The starting design is a 113-residue nanobody directed at a bacterial protein containing a phage metallopeptidase domain. All the structures here are models, and every binding outcome is a prediction drawn from them rather than a measurement.

Target sequence: MASFKKNDLKVVSDALEIAEDATGNFYKFSLGQWKRHRYDVKTRSSFKPGEMNFSALAVLFKGMRMVEDFHPRTKDKDFYFICLQDHSILEVLERDRYLTLLPLLIYVFTHELVHIVRFCNFFQMFDASQKQRFEEEGIVHRTTFEILKDFSLPNLDYVLDSYRDHRMCEIVS

Starting nanobody: DVQLVESGGGLVQPGGSLRLSCAASESISSLGVMAWYRQGPGEQRELVAVIFSSGSTYYADSVKGRFTISRDNAKNMVYLLMSNLRPEDTAVYYCNRLNGEPWGQGTQVTVSS

Folding the sequences together gives this model.
Amino acid sequence: MASFKKNDLKVVSDALEIAEDATGNFYKFSLGQWKRHRYDVKTRSSFKPGEMNFSALAVLFKGMRMVEDFHPRTKDKDFYFICLQDHSILEVLERDRYLTLLPLLIYVFTHELVHIVRFCNFFQMFDASQKQRFEEEGIVHRTTFEILKDFSLPNLDYVLDSYRDHRMCEIVS
Amino acid sequence: DVQLVESGGGLVQPGGSLRLSCAASESISSLGVMAWYRQGPGEQRELVAVIFSSGSTYYADSVKGRFTISRDNAKNMVYLLMSNLRPEDTAVYYCNRLNGEPWGQGTQVTVSS
Repeated sequence: MASFKKNDLKVVSDALEIAEDATGNFYKFSLGQWKRHRYDVKTRSSFKPGEMNFSALAVLFKGMRMVEDFHPRTKDKDFYFICLQDHSILEVLERDRYLTLLPLLIYVFTHELVHIVRFCNFFQMFDASQKQRFEEEGIVHRTTFEILKDFSLPNLDYVLDSYRDHRMCEIVS
Repeated sequence: DVQLVESGGGLVQPGGSLRLSCAASESISSLGVMAWYRQGPGEQRELVAVIFSSGSTYYADSVKGRFTISRDNAKNMVYLLMSNLRPEDTAVYYCNRLNGEPWGQGTQVTVSS
């Protein structure tokens, strides 16, 4: 089963930089600041048992607070992990020669970052029913499209077209 | 908040070269992903080239192999070296953060015989 190689990991880093900038601009964040939205990114080489998924390109995990200087407080937000599914992503790229890694990862990351922003800043009373989760995914997909639709980056428009109605991630609490 | 001043445009013959410069009022290392855009007469502004904090670059298909974006964080400069220019490269060129606002005045590039 394939994993990201050194050059792929460089593209992962570049894709995340764009996704953070694009999402931050949409939500009017300060330039270059994501430190208030606590998350981390994992690839397959760093997975723990249960973090593999064969039907999604990324899995978003809601986890414990992991920073040493952080203390539990009333109304504090959780910490999130974006677990990229190397094998699924590489398999999709193999099947469709018009997809390339950078624009695909920009879309995947932007989608997950929109979820994280919405969890951190908009949904503090979280009695999410199955219907509410379905509606949330709809909002996140539309917001991701709005963030990225005007980018002229090569092949990003093809990714947006290919995934307009497709769900590409799982959320695990 | 950030002022970006483009310069280096001008009139050039087809096949010629120009180097555009972008001076930033703040450190470009803190601005993240930087880009050059262009807007032709009556057209929408389009992305031309991107440079990441890592130094990685990305180009629109129409300019790949002819244009080179670079950055000098110490001088707070971003550059666009344009080679083998064509009449369709005629536009006002803008520097910005990727998908950033506001836009500067830009610098005019005209490719004509």

Numbering runs sequentially along each chain, not by an antibody scheme. The nanobody lies against a target helix bearing Asp14, Glu17, Ile18, Asp21 and Asn25. From CDR2, Ser54 and Ser56 hydrogen-bond to Asp14, Ser53 bonds to Glu17, and Phe52 rests on Asp14 and Ile18. Val33 of CDR1 leans on Glu17. In CDR3, Arg97 and Asn99 bond to Asn25, while Leu98 sits between target Ile18 and Phe151. The binder's Leu47 and Tyr58 cover a target loop running from Ser152 to Pro154.

## Step 1: The CDR2 tip

Ser53→Thr + Ser54→Gln leaves computed binding about where it was. The threonine keeps a hydrogen bond to target Glu17 and packs against it, though the backbone bond goes. The longer glutamine bonds to target Ser13 instead of Asp14, and binder Asn99 loses its backbone bond to Asn25. These exchanges appear to even out, and the starting design stays.

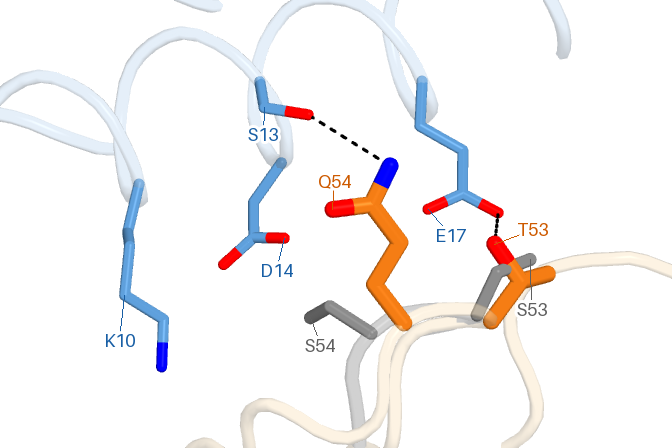
Ser53→Thr + Ser54→Gln beside target Ser13, Asp14 and Glu17, with old side chains gray, new ones orange and target residues blue. Here and below, any dashes link polar atoms that lie close in one sampled model; the discussion ignores those that don't recur across predictions.

## Step 2: Positions 33 and 100

With Val33→Phe + Gly100→Arg, the modelled interaction gets stronger. Where valine reached only target Glu17, the ring lies across Glu17, Ile18 and Asp21. In CDR3, a glycine that merely grazed target Asn25 becomes an arginine that packs and hydrogen-bonds there, forms a salt bridge with Asp21 and bonds to its backbone. Binder Arg97 gives up Asn25, and Leu98 shifts from target Ile18 to Ala22.

Broader packing and a positive charge both make sense on this acidic helix, though the credit cannot be divided. The pair becomes the best design so far.

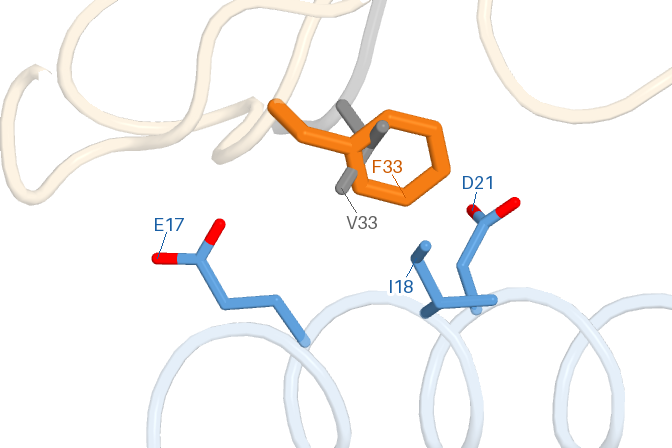
Val33→Phe with target Glu17, Ile18 and Asp21.

## Step 3: Position 58

Tyr58→Arg ranks lower than the best design so far and is dropped. The tyrosine, at the edge of CDR2, packed on target Leu153 and Pro154. Arginine meets target Leu102 instead, and binder Leu98 slips off Ala22. The likely trouble is a charged group among nonpolar side chains, with no acid to pair with.

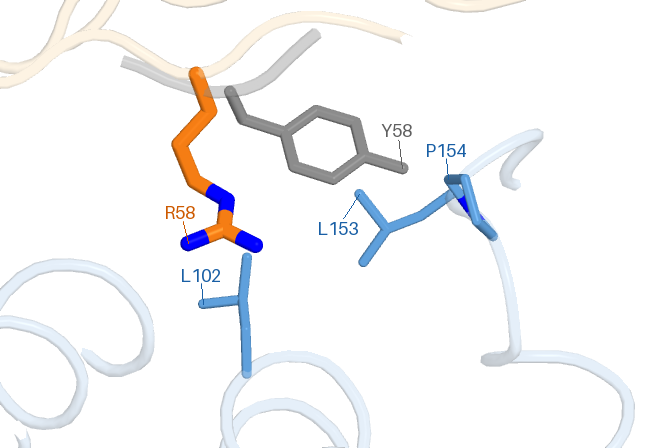
Tyr58→Arg among target Leu102, Leu153 and Pro154.

## Step 4: Along CDR2

Phe52→Tyr + Ser54→Ala + Ser56→Lys is predicted to be severely damaging. The model cannot place the variant with confidence, so there are no new contacts to read. All three original residues engaged target Asp14, the ring by packing and the serines through their hydroxyls. Disturbing them together may unseat the loop, but no single change can be blamed, and none is kept.

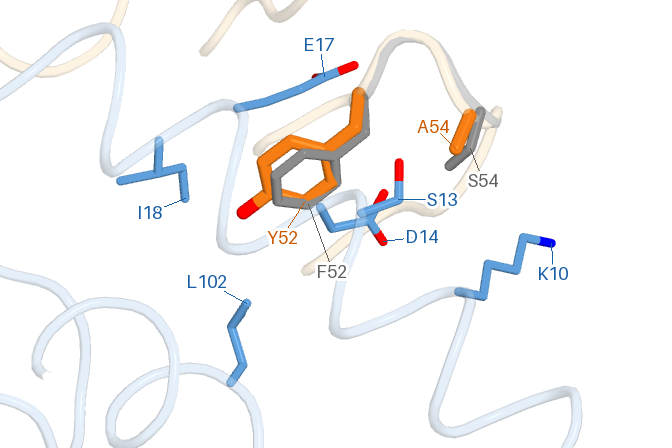
Phe52→Tyr + Ser54→Ala near target Asp14, Glu17 and Ile18, with the variant laid onto the earlier design's pose.

## Step 5: Positions 54 and 58

Computed binding goes down with Ser54→Tyr + Tyr58→His. The bulky tyrosine loses the serine's bond to target Asp14 and only brushes Ser13 and Glu17. The smaller, more polar histidine holds target Leu153 but lets go of Pro154, while binder Leu98 moves back from Ala22 to Ile18. Step 1 gave up the same Asp14 bond without net cost, so that loss may matter mainly when nothing replaces it. Both changes are set aside.

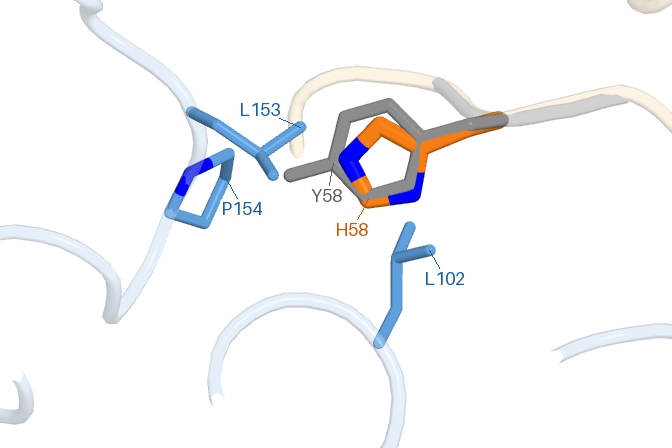
Tyr58→His with target Leu102, Leu153 and Pro154.

## Step 6: Position 26

Glu26→Asp is tolerated by the calculation, with no real gain or loss. This CDR1 glutamate only skimmed target Leu31, and the shorter aspartate makes no lasting contact. Little seems to depend on that touch, and Glu26 remains.

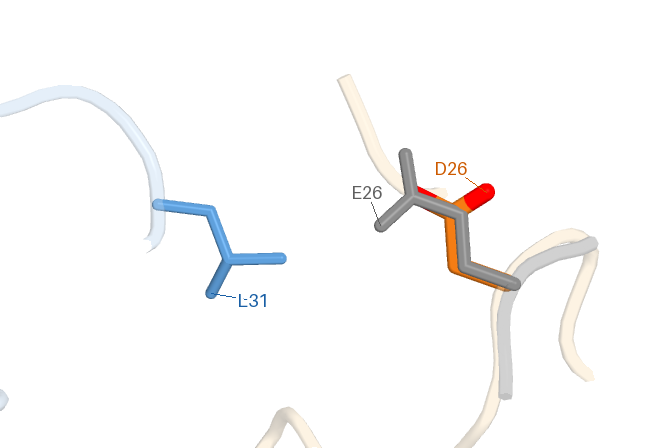
Glu26→Asp near target Leu31.

## Step 7: Position 98

The calculation favors Leu98→Phe. In the middle of CDR3, leucine touched target Ala22 and Phe151. Phenylalanine keeps both, extends to Ile147 and Leu148, and packs on Asp21, to which its backbone also hydrogen-bonds. Neighboring binder Arg97 settles against Asp21 too.

As the only change, it earns the credit. The larger ring apparently fills a hydrophobic pocket between two target helices that leucine only partly occupied. Phe98 is carried forward.

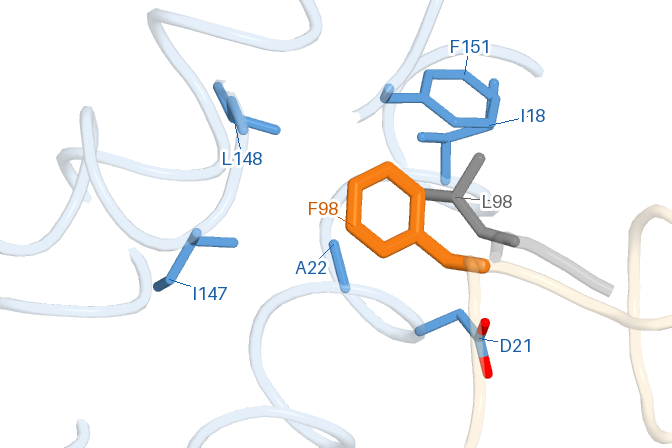
Leu98→Phe amid target Asp21, Ala22, Ile147, Leu148 and Phe151.

## Step 8: Positions 33, 56 and 97

For Phe33→Trp + Ser56→Asn + Arg97→Ala, the modelled interaction gets much weaker. Tryptophan stays on target Glu17 and Ile18, reaches Phe151 and hydrogen-bonds to Asp21, and asparagine preserves the bond to Asp14. Alanine, however, cannot make the salt bridge that Arg97 has by now formed with target Asp21. Binder Phe98 also loses Ala22, Ile147 and its backbone bond to Asp21.

The missing charge, crowding by the larger indole, or both could have loosened CDR3. The best design so far stands.

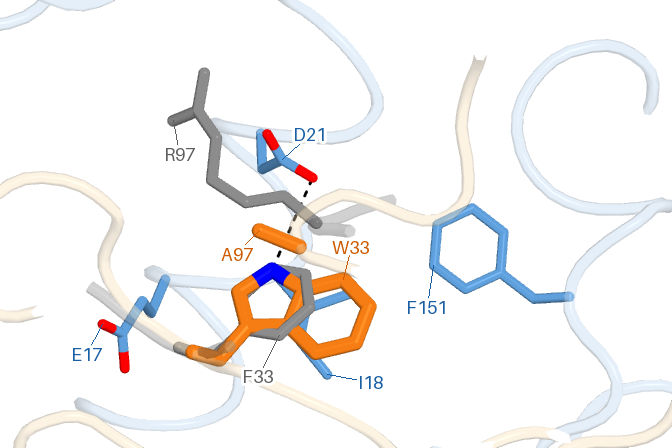
Phe33→Trp + Arg97→Ala with target Glu17, Ile18, Asp21 and Phe151.

## Step 9: Positions 28, 58 and 101

Ile28→Leu + Tyr58→Leu + Glu101→Lys ranks higher, and all three are adopted. Binder positions 28 and 101 have no sustained contact with the target before or after. Leu58 trades target Leu153 and Pro154 for Leu102, as arginine did in step 3, but brings an uncharged side chain better matched to those surroundings. Lys101 might help at a distance, given the acidic helix. The contacts alone do not establish where the gain comes from.

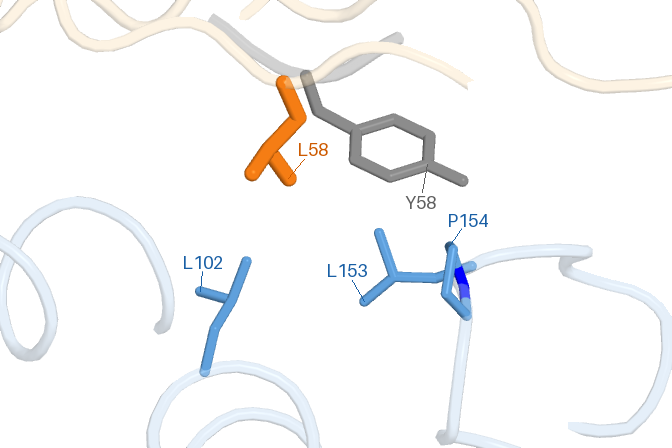
Tyr58→Leu beside target Leu102, Leu153 and Pro154.

## Step 10: Positions 33, 52 and 54

Phe33→Ile + Phe52→Tyr + Ser54→Asn sends computed binding sharply down. Isoleucine still packs on target Glu17 and Ile18, but loses Asp21 and the backbone bond to Glu17. Tyrosine keeps target Asp14 and Ile18 and adds Glu17, while asparagine hovers near Asp14 without the serine's hydrogen bond.

Farther off, binder Glu26 leaves target Leu31, framework Tyr37 leaves Phe151, and Leu47 loses a backbone bond to Ser152. Despite new contacts from binder Ser56 and Asn99, this suggests a poorer seating overall, and the variant is discarded.

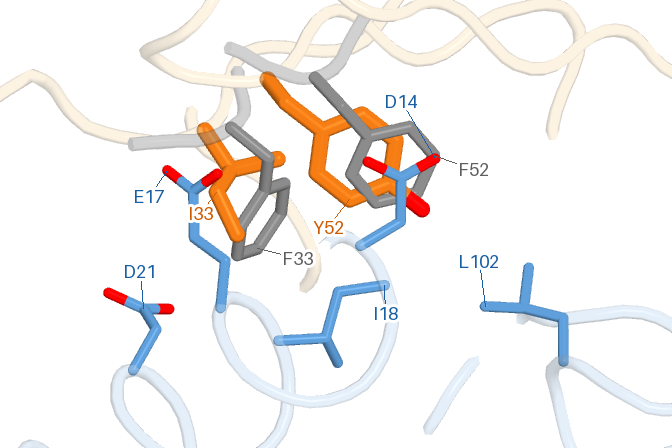
Phe33→Ile + Phe52→Tyr against target Asp14, Glu17, Ile18 and Asp21.

## Step 11: Position 52

On its own, Phe52→Tyr is strongly disfavored by the calculation. The ring still packs on target Asp14 and Ile18, yet binder Ser56 loses its bond to Asp14, and Glu26 and Tyr37 again come away from the target. The only addition is a hydroxyl, which may lack room or be costly to bury here. This change could account for much of the predicted damage in steps 4 and 10. Phe52 stays.

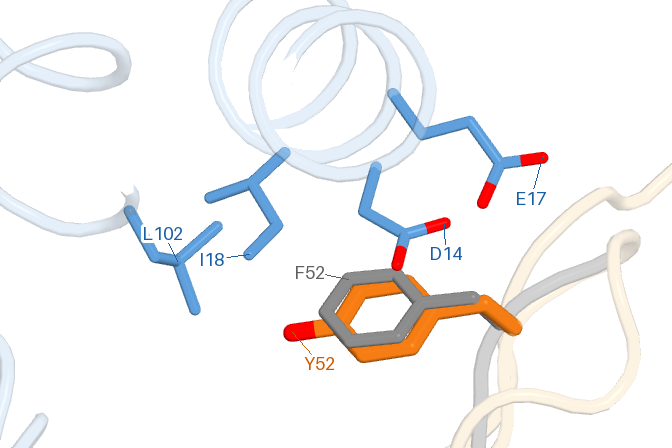
Phe52→Tyr with target Asp14, Glu17, Ile18 and Leu102.

## Step 12: Positions 52, 58 and 99

Phe52→Tyr + Leu58→Glu + Asn99→Thr ranks far lower and is not kept. Tyrosine retains the packing on target Asp14 and Ile18, and glutamate puts a charge against Leu102. In CDR3, threonine exchanges a bond to the backbone of target Asp150 for one to Asn25, and packs on Phe151. Binder Glu26, Tyr37 and Leu47 lose the same contacts as in step 10. Since Tyr52 alone brings a large predicted loss, we learn little about its companions.

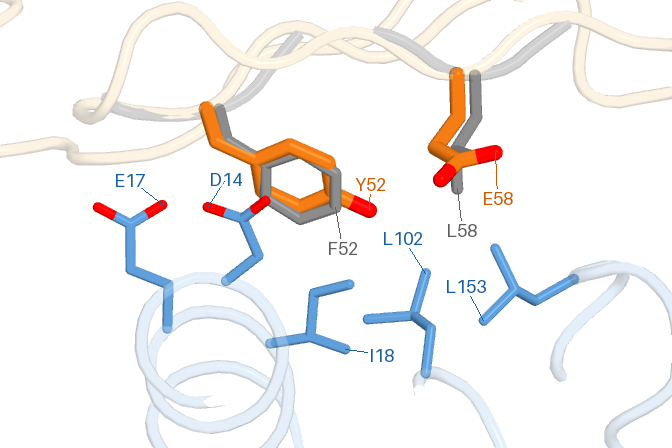
Phe52→Tyr + Leu58→Glu near target Asp14, Ile18, Leu102 and Leu153.

## Step 13: Positions 30 and 100

The modelled interaction weakens with Ser30→Arg + Arg100→Asn. Position 30, in CDR1, just brushes target Leu31 with either side chain. Asn100, shorter and neutral, gives up the salt bridge and hydrogen bonds to target Asp21 and Asn25, keeping only a faint touch on the latter. Binder Phe98 also loses packing on Asp21 and Ile147. Position 100 is the likelier cause, and an arginine away from the acids does not make up for it. Neither change is retained.

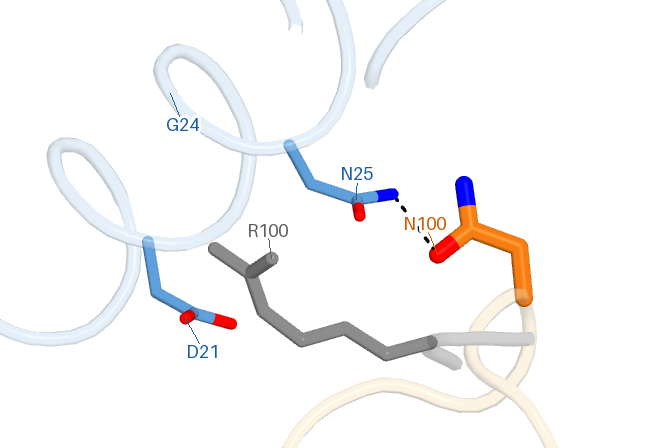
Arg100→Asn beside target Asp21, Gly24 and Asn25.

## Step 14: Positions 52, 56 and 98

Phe52→Arg + Ser56→His + Phe98→Val is heavily disfavored, and the calculation finds no reliable placement for it. The variant removes the ring on target Asp14 and Ile18, a hydroxyl bonded to Asp14, and the ring in the pocket by Phe151. Valine is presumably too small for that pocket, though the effects cannot be separated. The best design so far is unchanged.

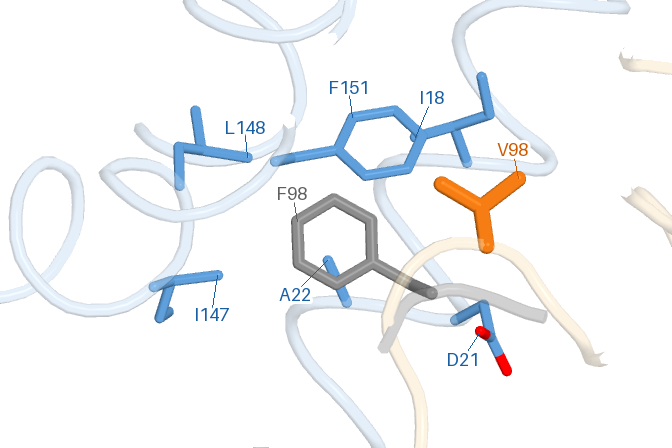
Phe98→Val by target Ile18, Ala22, Ile147, Leu148 and Phe151, with the variant laid onto the earlier design's pose.

## Step 15: Positions 33 and 98

Computed binding falls steeply for Phe33→Ile + Phe98→Leu. Ile33 again loses target Asp21 and the backbone bond to Glu17. Leu98 touches only target Ile18 and Phe151, giving up Asp21, Ala22, Ile147 and Leu148. Both replacements are hydrophobic, so, in line with step 7, the rings seem to matter for their size and shape. Both phenylalanines stay.

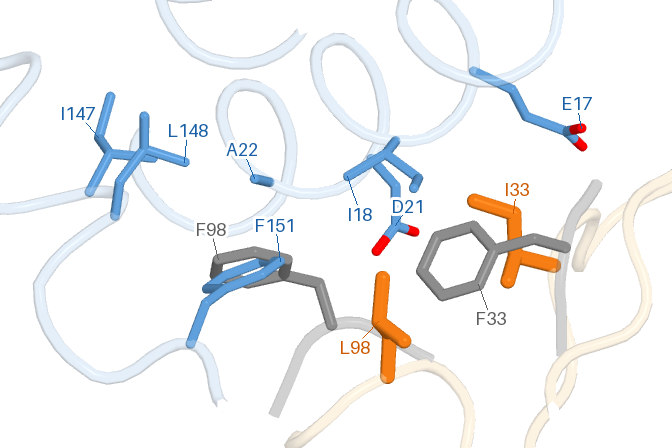
Phe33→Ile + Phe98→Leu with target Glu17, Ile18, Asp21, Ile147, Leu148 and Phe151.

## Step 16: Positions 52, 56 and 97

Phe52→Arg + Ser56→Tyr + Arg97→Ser is predicted to be very damaging, and its position on the target is too uncertain to interpret. Arginine might seem a natural partner for target Asp14, but it replaces a ring that also covered nonpolar Ile18. The small hydrogen-bond donor at binder position 56 and Arg97's salt bridge to target Asp21 go with it. Any of these could contribute, and the variant is dropped.

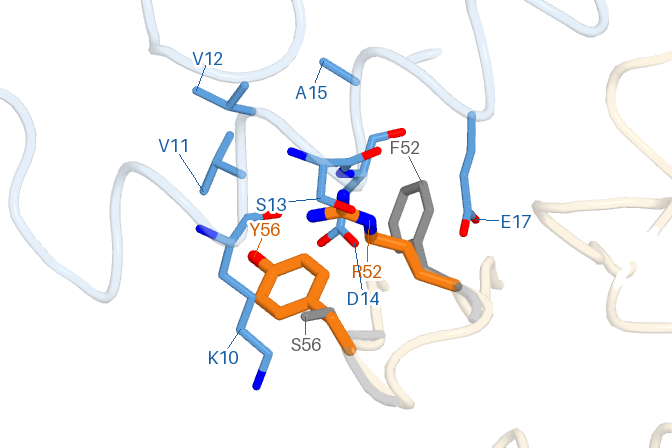
Phe52→Arg + Ser56→Tyr near target Lys10, Ser13, Asp14 and Glu17, with the variant laid onto the earlier design's pose.

## What this target wants

The best design overall comes from step 9 and carries Ile28→Leu + Val33→Phe + Tyr58→Leu + Leu98→Phe + Gly100→Arg + Glu101→Lys. It ranks far above the start, and its interface is modelled with confidence.

Final nanobody: DVQLVESGGGLVQPGGSLRLSCAASESLSSLGFMAWYRQGPGEQRELVAVIFSSGSTLYADSVKGRFTISRDNAKNMVYLLMSNLRPEDTAVYYCNRFNRKPWGQGTQVTVSS

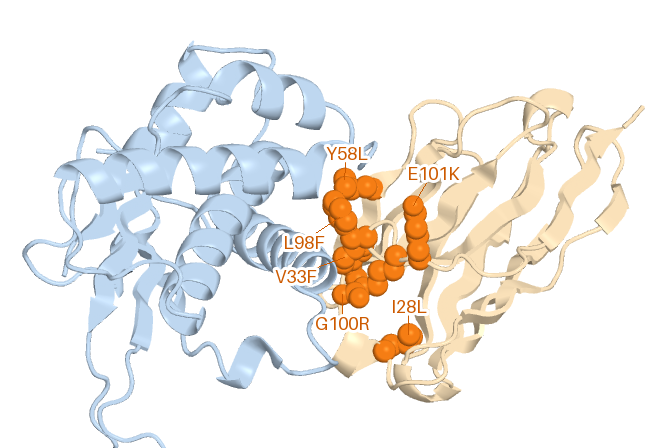
The final complex, with the target pale blue, the binder pale orange and side chains that differ from the start as orange spheres.

The predictions favor phenylalanines along the target's acidic helix, with polar partners for its carboxylates. The clearest cases are binder Phe98, which fills the pocket lined by target Ile18, Ala22, Ile147, Leu148 and Phe151, and Phe52, which covers Asp14 and Ile18. Phe33 across target Glu17, Ile18 and Asp21 is also favored, though it was never changed alone.

Around these rings, the models favor arginines at binder positions 97 and 100 to pair with target Asp21, and small hydrogen-bonding residues at 53, 54 and 56 for Glu17 and Asp14, with some latitude at 53 and 54. Position 58 appears to suit a nonpolar side chain against target Leu102, while framework Tyr37 and Leu47 rest on the loop around target Phe151.

The calculations argue most directly against tyrosine at binder position 52 and arginine at 58. On the evidence of combined changes, they also disfavor shrinking the rings at 33 and 98, or removing either arginine that faces target Asp21.